# Mutations in a nanobody designed against dTMP kinase

The surface covered by the starting nanobody comprised helices and loops of a bilaterian dTMP kinase, with charged side chains interspersed among aromatic and aliphatic ones. All structures and changes in binding described here were predicted, not measured.

Target sequence: MATAAVHLLQLHMYNERSTGIGQLISSYLEKKLDLQDNAVHLLFTANRWELQPKMIKLLEAGVTLVVDRYSFSGVAFSSAKNGVDLQWCKQPEVGLPKPDLVMYLNIPSSVAATRGQFGEERYEKEEFQKKVANVYEVLKEDNWKELDANKSVEDLQREIFNITTSVVDESGLVSSESIGKLWTEQD

Starting nanobody: QVKLEESGGGLVQAGGSLRLSCAASGSLYFINDMGWFRQAPGKEREFVADIIVDFPRTYYADSVKGRFTIYRDNYKNTVYLQMNSLKPEDTAVYYCNADIYFRSTDYWGQGTQVTVSS

Folding the sequences together gives this model.
């Protein structure tokens, strides 16, 4: 009967800005450092792990955490690259805190695609985004809620807030029970 | 709402360099990618460069490959366009663009003038 919720913590992938890992990530993102794709994935995963003790302490204290672009985004973007295996991407994430709720924002593919609207580079970007979306479909679990994102930002923000507060209210009583762990069960 | 504020434009001699900045504010977690377009007088707006926010995958127009570099500052929600080896043909108003994954329309900045003299 453990209760843990994931709520908005403005998770900067660089929240630990003074850390060595955080500095390497920043250098990579700013094109000051060139890294092999597998190495990049591991660097982001290591950054999540260095935050893990703080996440556990906050969850055990009854704090609701909201995390943007958690392990799911990391795995989806890394495995969408050529030559980077999905199962390999998941392995180093195994054991990180499992969210009580994942909100997946999606637009139907028939709405998202607009051929020929901008330069030819648009097609390459769309192909990559389609690969990412396919990985999200593989990663879905019972704790995911898919939201229709074909609406205003304001309406979407309100819906996200309502869903989040409903999950917190349904928990009612926060206890320091076992916190779920990512991908520890054989899938 | 997302707001985009460009800076860094100006006058430069051919062969010179400039760095454009685009600072984003507002509801930023809906942004999928950010990039640059440009429009010279009497011409249609054309794509220059783009970067995916969550992952630094970049795209360039053929006319700027090897000369321009787009990158992002993770702490400031700012996208940069480093423009090297500038040519008079690069003279245009440069617009920052943010593509919102869940909306039918993009957000645009007001533009910054870049003028490359002979």
């Amino acid at each position: 009967m453990a209760t843990a919720a994931v709520h908005l913590l403005q998770l900067h992938m660089y929240n630990e800005r003074s850390t060595g890992i955080g500095q390497l990530i920043s250098s990579y993102l700013e094109k000051k450092l060139d890294l092999q794709d597998n190495a990049v994935h591991l660097l982001f995963t290591a950054n999540r792990w260095e935050l893990q003790p703080k996440m556990i302490k906050l969850l055990e204290a009854g704090v609701t955490l909201v995390v943007d672009r958690y392990s799911f985004s990391g795995v989806a973007f890394s495995s969408a690259k050529n030559g980077v295996d999905l199962q390999w991407c998941k392995q180093p994430e195994v054991g990180l805190p499992k969210p009580d709720l994942v909100m997946y924002l999606n637009i139907p593919s028939s709405v998202a695609a607009t051929r020929g609207q901008f330069g030819e580079e648009r097609y390459e970007k769309e192909e990559f985004q389609k690969k990412v979306a396919n990985v999200y479909e593989v990663l879905k679990e019972d704790n995911w809620k898919e939201l229709d994102a074909n609406k205003s930002v304001e309406d979407l923000q309100r819906e996200i807030f309502n869903i989040t507060t409903s999950v917190v209210d349904e928990s009612g009583l926060v206890s320091s029970e076992s916190i779920g762990k990512l991908w520890t069960e054989q899938d | 709402q997302v707001k985009l504020e460009e800076s860094g434009g100006g006058l430069v001699q051919a062969g010179g360099s400039l760095r454009l900045s685009c600072a984003a504010s507002g509801s930023l977690y809906f942004i999928n990618d950010m990039g640059w377009f440009r429009q010279a007088p009497g011409k249609e707006r054309e794509f220059v460069a783009d970067i995916i926010v969550d992952f630094p995958r970049t795209y360039y127009a053929d006319s700027v490959k090897g000369r321009f570099t787009i990158y992002r500052d993770n702490y400031k929600n700012t996208v940069y366009l480093q423009m090297n080896s500038l040519k008079p043909e690069d003279t245009a108003v440069y617009y920052c663009n943010a593509d919102i994954y869940f909306r039918s329309t993009d957000y645009w900045g007001q533009g910054t003038q870049v003028t490359v003299s002979s």

Residues are numbered sequentially along each chain, not by an antibody scheme. Mutations always refer to the binder. Each mutant was built on the running best, and its mutations were carried forward only where stated.

## 1. R57E

Binder R57, in CDR2, packed against target F128. The predicted verdict on R57E was improved binding, and this mutant became the running best. In a shifted pose, glutamate kept the F128 contact and formed a salt bridge with target K81. Removing a positive charge near that lysine plausibly helped.

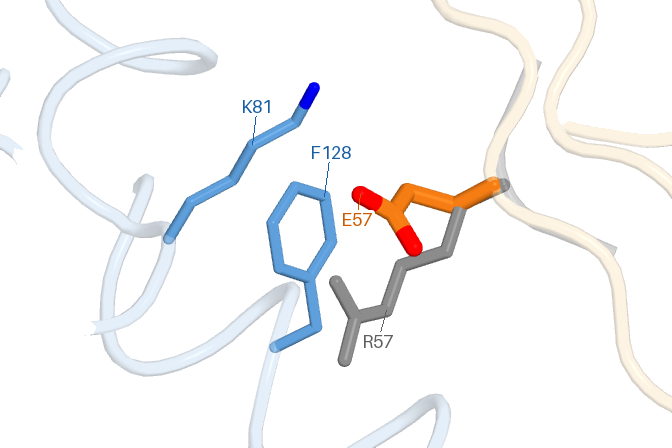
R57E beside target K81 and F128, with the old side chain gray, the new one orange and target residues blue. Throughout, dashed lines are the polar contacts of just the one model drawn; the discussion ignores those that don't recur across predictions.

## 2. D50Y, Y59D, Y101A

Binder D50 formed salt bridges with target R115 and K125, Y59 lay against target E124 and K125, and Y101 touched target A5 and hydrogen-bonded to R69. This mutant was predicted to bind far less tightly than the running best. No reliable pose emerged. Lost charge pairing, lost aromatic packing or an aspartate near E124 could each have contributed.

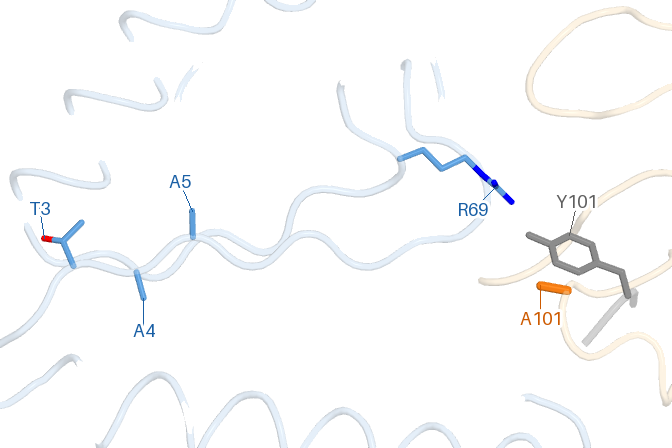
Y101A with target T3, A4, A5 and R69.

## 3. I52K

Binder I52, in CDR2, rested on target F128. With lysine there, predicted affinity sank far below the running best. The complex could not be modelled with confidence, probably because a positive charge was ill suited to a hydrophobic contact close to target K125.

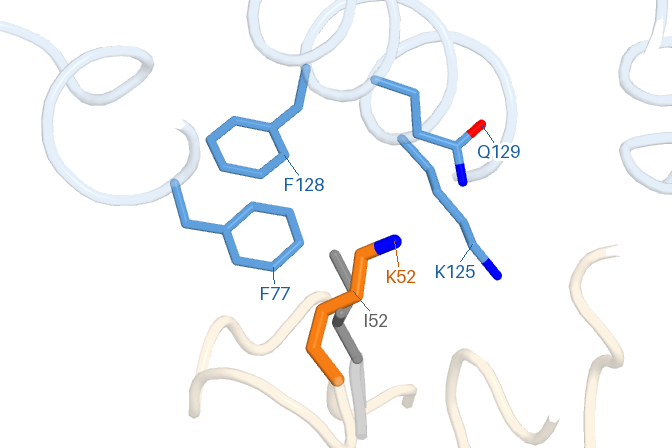
I52K with target F77, K125, F128 and Q129.

## 4. Y29W, Y101K, F102Y

Binder Y29 grazed target Q157, Y101 contacted target A5 and R69, and F102 packed on target A149. The computed verdict was essentially unchanged binding. W29 spread across target H7, L105, L156, Q157 and I160, and Y102 added target L105 and I107, but K101 found no stable partner. Gains and losses may have cancelled.

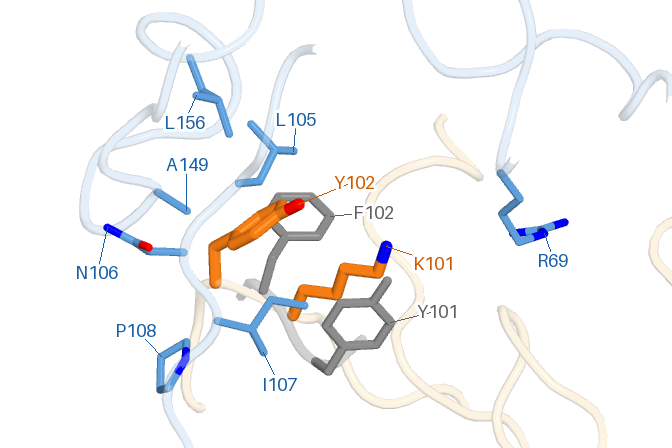
F102Y and Y101K with target R69, L105, I107 and A149.

## 5. D50Q, E57Y, R103M, S104Y

Binder D50 paired with target R115 and K125, and E57 with target K81. In CDR3, R103 touched target V153 and S104 touched target T114. The mutant was expected to bind much more weakly than the running best. It had no dependable pose. Neutralizing D50 was one possible cause among the combined changes.

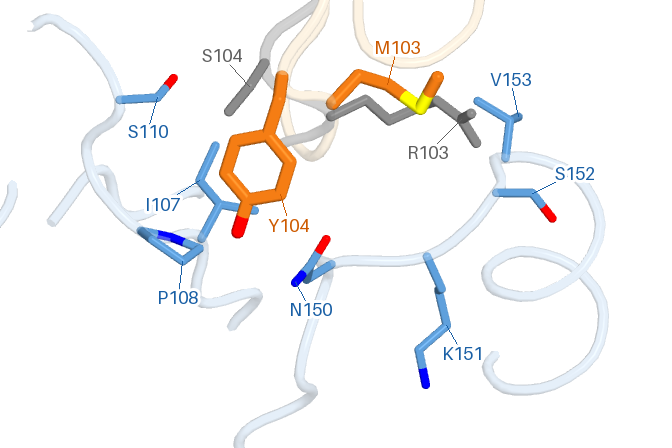
R103M and S104Y with target I107, N150, K151 and V153.

## 6. D54E

Binder D54 formed a salt bridge with target R69. Predicted affinity after D54E probably stayed level with the running best. The longer side chain packed on target R69 and F77 and hydrogen-bonded to S73 and Y136, apparently trading the salt bridge for contacts of similar value.

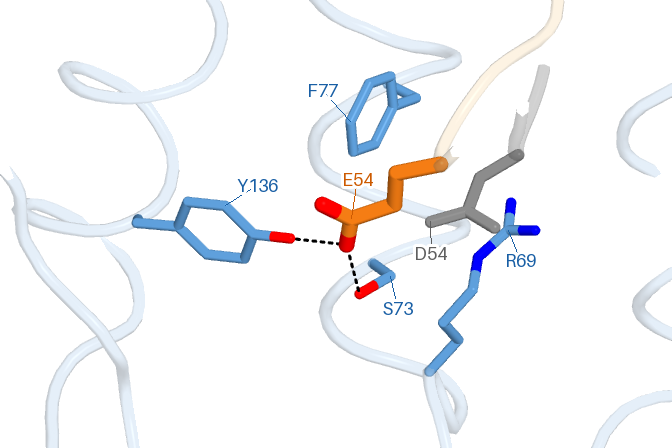
D54E with target R69, S73, F77 and Y136.

## 7. M34E, I52L, D54E, P56D

Binder M34 had no persistent contact, whereas I52 touched target F128, D54 paired with target R69, and P56 lay on target Y28 and L29. The modelled verdict was improved binding, and all four mutations were carried forward.

The pose shifted. L52 packed on target K125, F128 and Q129, while E54 hydrogen-bonded to target S73, Y136 and the V6 backbone. D56 kept target L29, and E34 still lacked a steady partner. Binder F55 gained target F128 and V132, suggesting that CDR2 had seated better as a whole. D54E alone had not sufficed.

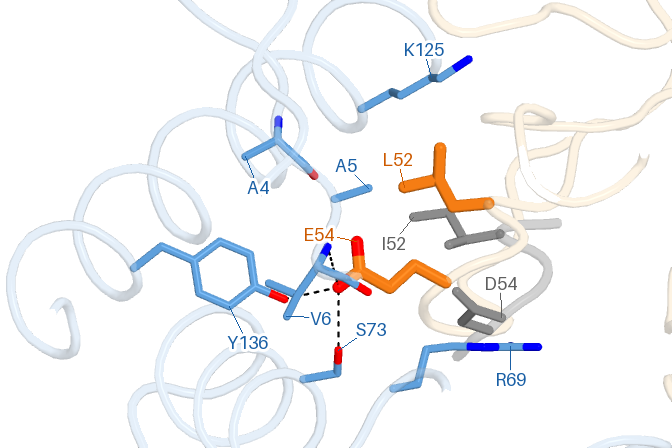
D54E and I52L with target V6, R69, S73, K125 and Y136.

## 8. N32R, D33E, F102G

Binder N32 brushed target Q129, D33 paired with target R115 and K125, and F102 only skimmed the patch around target A149. The mutant was predicted to bind more tightly and became the running best.

R32 made only glancing contacts. E33 retained its salt bridges and added packing on R115, while G102 formed a backbone-to-backbone hydrogen bond with A149. Glycine may have let CDR3 approach more closely, although no mutation here was tested alone.

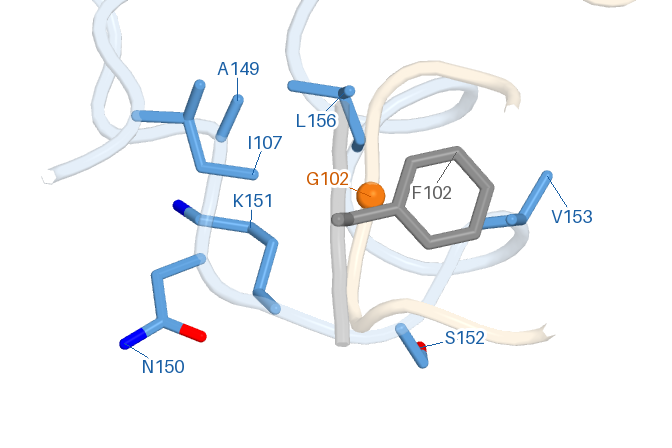
F102G with target I107, A149, K151, V153 and L156.

## 9. R103E

Binder R103 now packed on target K151, with a hydrogen bond between their backbones. With R103E, computed affinity fell below the running best. Glutamate touched target V153 instead. Opposite charge did not secure a pairing with K151, suggesting that arginine's packing and backbone placement mattered more.

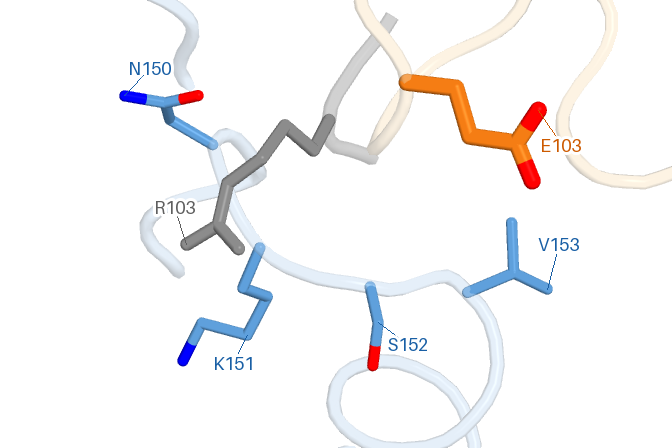
R103E with target N150, K151, S152 and V153.

## 10. F30L, G35K, D56N

Binder F30 packed on target A5 and I160, G35 lay lightly against target R115, and D56 touched target L29 and paired with R69. The predicted verdict was reduced binding. In a shifted pose, L30 barely reached target L105, N56 lost the salt bridge, and K35 sat near target K125. Binder E33 and D50 both lost their pairing with R115, so the added positive charge may have disrupted this network.

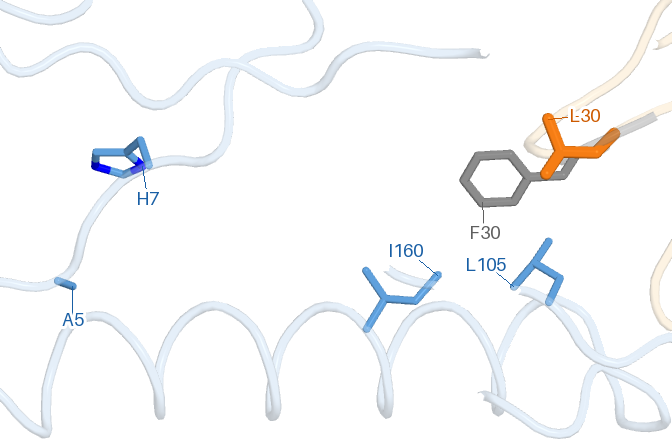
F30L with target A5, H7, L105 and I160.

## 11. I100L

Binder I100, in CDR3, packed on target V153. The I100L mutant was expected to bind about as tightly as the running best. Leucine preserved the contact, consistent with either aliphatic shape fitting there.

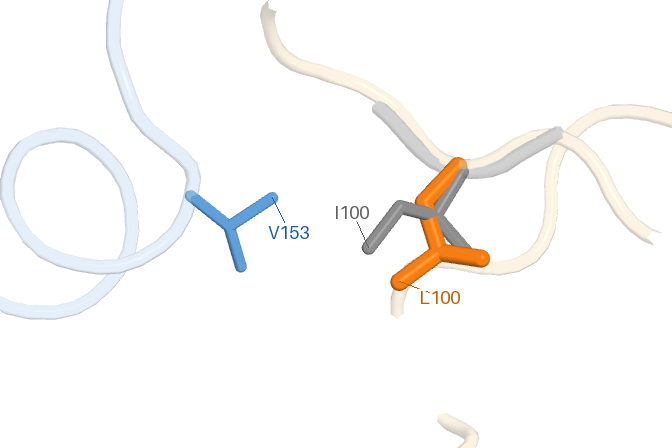
I100L with target V153.

## 12. E34S, F55Y, I100F

Binder E34 grazed target R115, I100 touched target V153, and F55 nestled among target S73, F77, F128, V132 and Y136. Modelled affinity dropped far below the running best. The pose moved, Y55 lost S73 and Y136, and neither S34 nor F100 held a steady contact. The added hydroxyl at 55 or the bulk at 100 may have fitted poorly.

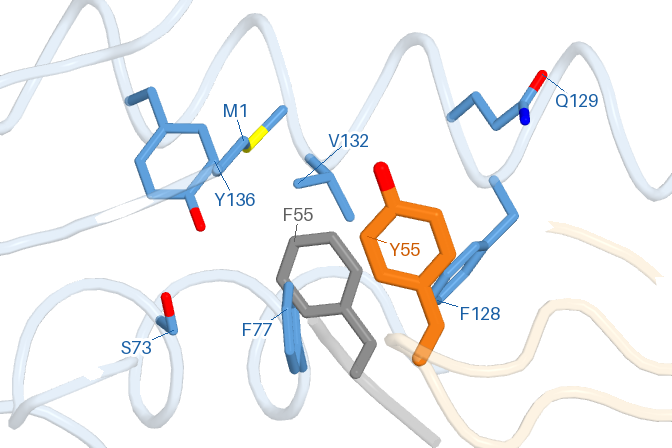
F55Y with target S73, F77, F128, V132 and Y136.

## 13. L28R, G35R, D56Y

Binder L28 skimmed target H7 and Q157, G35 grazed target R115, and D56 contacted target L29 and R69. The computed verdict was reduced binding. In an altered pose, R28 made a backbone hydrogen bond to Q157, and Y56 replaced the R69 salt bridge with a hydrogen bond. R35 approached target K125 and binder E33 lost R115, again suggesting repulsion, though position 56 had also changed.

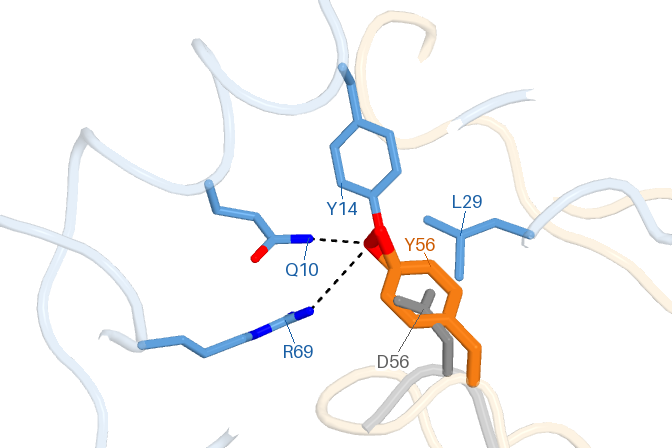
D56Y with target Q10, Y14, L29 and R69.

## 14. E34Y, D56P, T58L

Binder E34 and T58 lightly touched target R115 and K31, respectively, and D56 paired with target R69. This mutant was predicted to bind less tightly than the running best. The pose shifted, with Y34 still marginal, L58 against K31, and P56 on target L29 and F77. The new packing perhaps failed to offset the lost salt bridge.

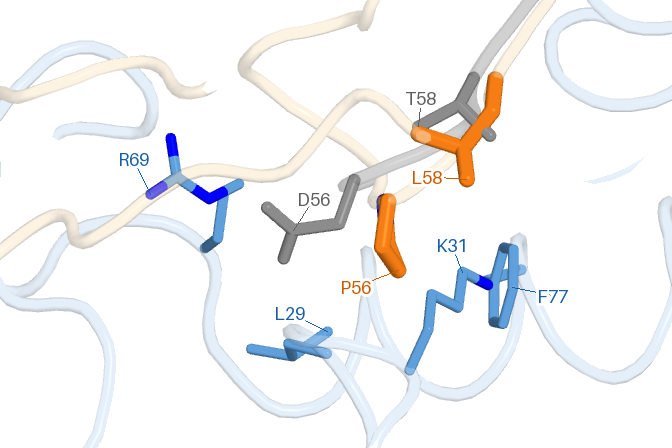
D56P and T58L with target L29, K31, R69 and F77.

## 15. R32S, N97E, R103E

Binder R32 loosely contacted target I107, A112, A113 and Q129, N97 hydrogen-bonded to target R115, and R103 held target K151. Expected affinity slipped below the running best. E97 gained a salt bridge with R115, but S32 barely reached I107 and E103 lost K151. R103E, unfavorable alone, could have accounted for the decline.

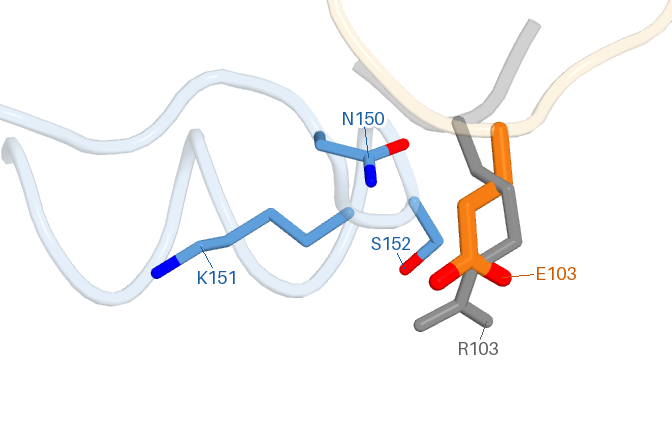
R103E with target N150, K151 and S152.

## 16. E33Q

Binder E33, in CDR1, formed salt bridges with target R115 and K125. The predicted verdict on E33Q was reduced binding. Glutamine still packed on R115 and hydrogen-bonded to K125, but the salt bridges were gone. Because the two side chains are similar in size, the result pointed to the negative charge itself.

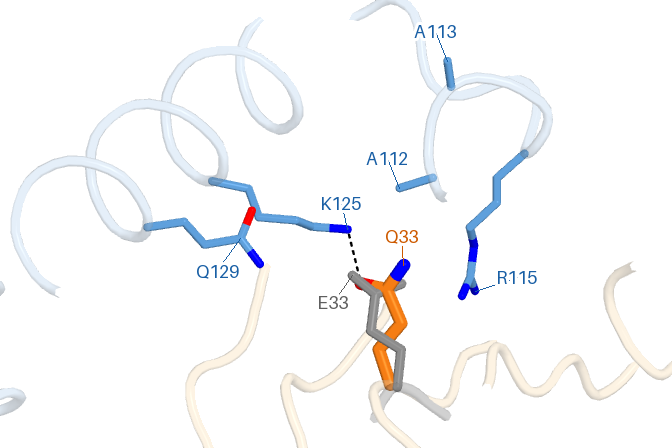
E33Q with target A112, A113, R115, K125 and Q129.

## 17. E57Y

Binder E57 packed on target F77, K81 and F128 and paired with K81. The E57Y mutant was modelled as binding about as tightly as the running best. Tyrosine kept the packing without the salt bridge. The earlier gain from R57E may therefore have owed more to removing arginine than to adding an acid.

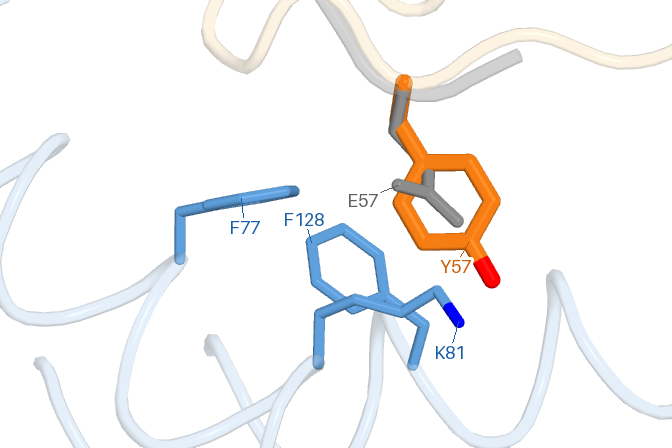
E57Y with target F77, K81 and F128.

## 18. F55I, D56N, R103L, S104A

Binder F55 occupied the site lined by target F77, F128 and V132, D56 paired with target R69, R103 held target K151, and S104 had no steady partner. Predicted affinity sank far below the running best. No credible pose was obtained, plausibly because aromatic packing, a salt bridge and a CDR3 anchor were altered together.

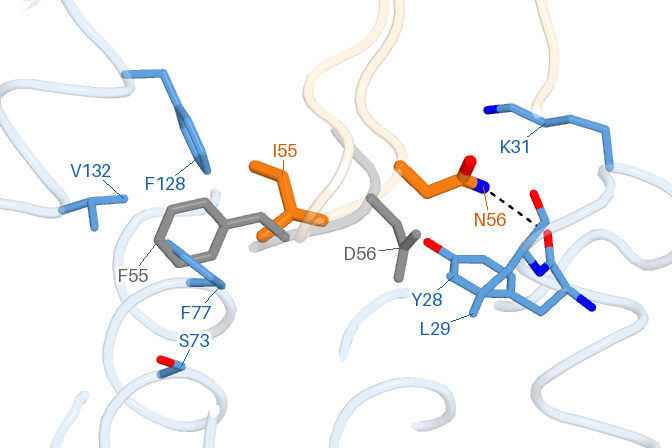
F55I and D56N with target L29, K31, F77, F128 and V132.

## The best design and what the target favors

Mutant 8 was the best overall, carrying N32R, D33E, M34E, I52L, D54E, P56D, R57E and F102G. It was predicted to bind far better than the starting nanobody, with moderate confidence in its interface.

Final sequence: QVKLEESGGGLVQAGGSLRLSCAASGSLYFIREEGWFRQAPGKEREFVADILVEFDETYYADSVKGRFTIYRDNYKNTVYLQMNSLKPEDTAVYYCNADIYGRSTDYWGQGTQVTVSS

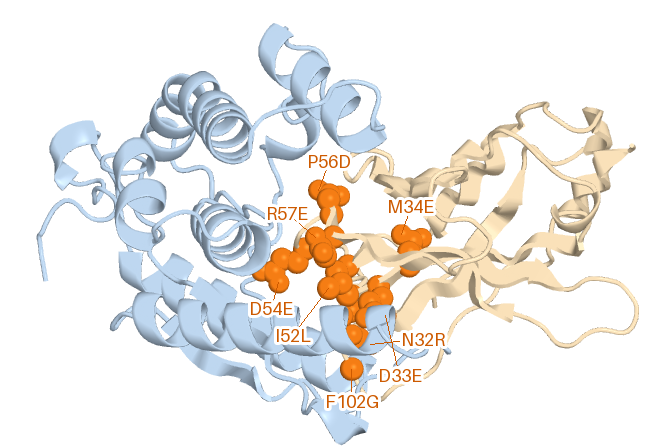
The final complex, with the target pale blue, the binder pale orange and side chains that differ from the start as orange spheres.

The predictions favored a hydrophobic CDR2 center, with binder L52 against target F128 and F55 among target F77, F128, V132 and Y136. Around it, they favored acids facing the target's basic residues: binder E33 and D50 at R115 and K125, and D56 at R69. Binder E54 supplied hydrogen bonds to target S73 and Y136. In CDR3, binder G102 and R103 bonded to the backbone of target A149 and K151. Position 57 accepted glutamate or tyrosine, and position 100 isoleucine or leucine.

Single mutations argued against lysine at binder position 52, arginine at 57, glutamine at 33 and glutamate at 103. Combined mutations suggested, less firmly, avoiding a positive charge at 35 and keeping D50, F55 and D56.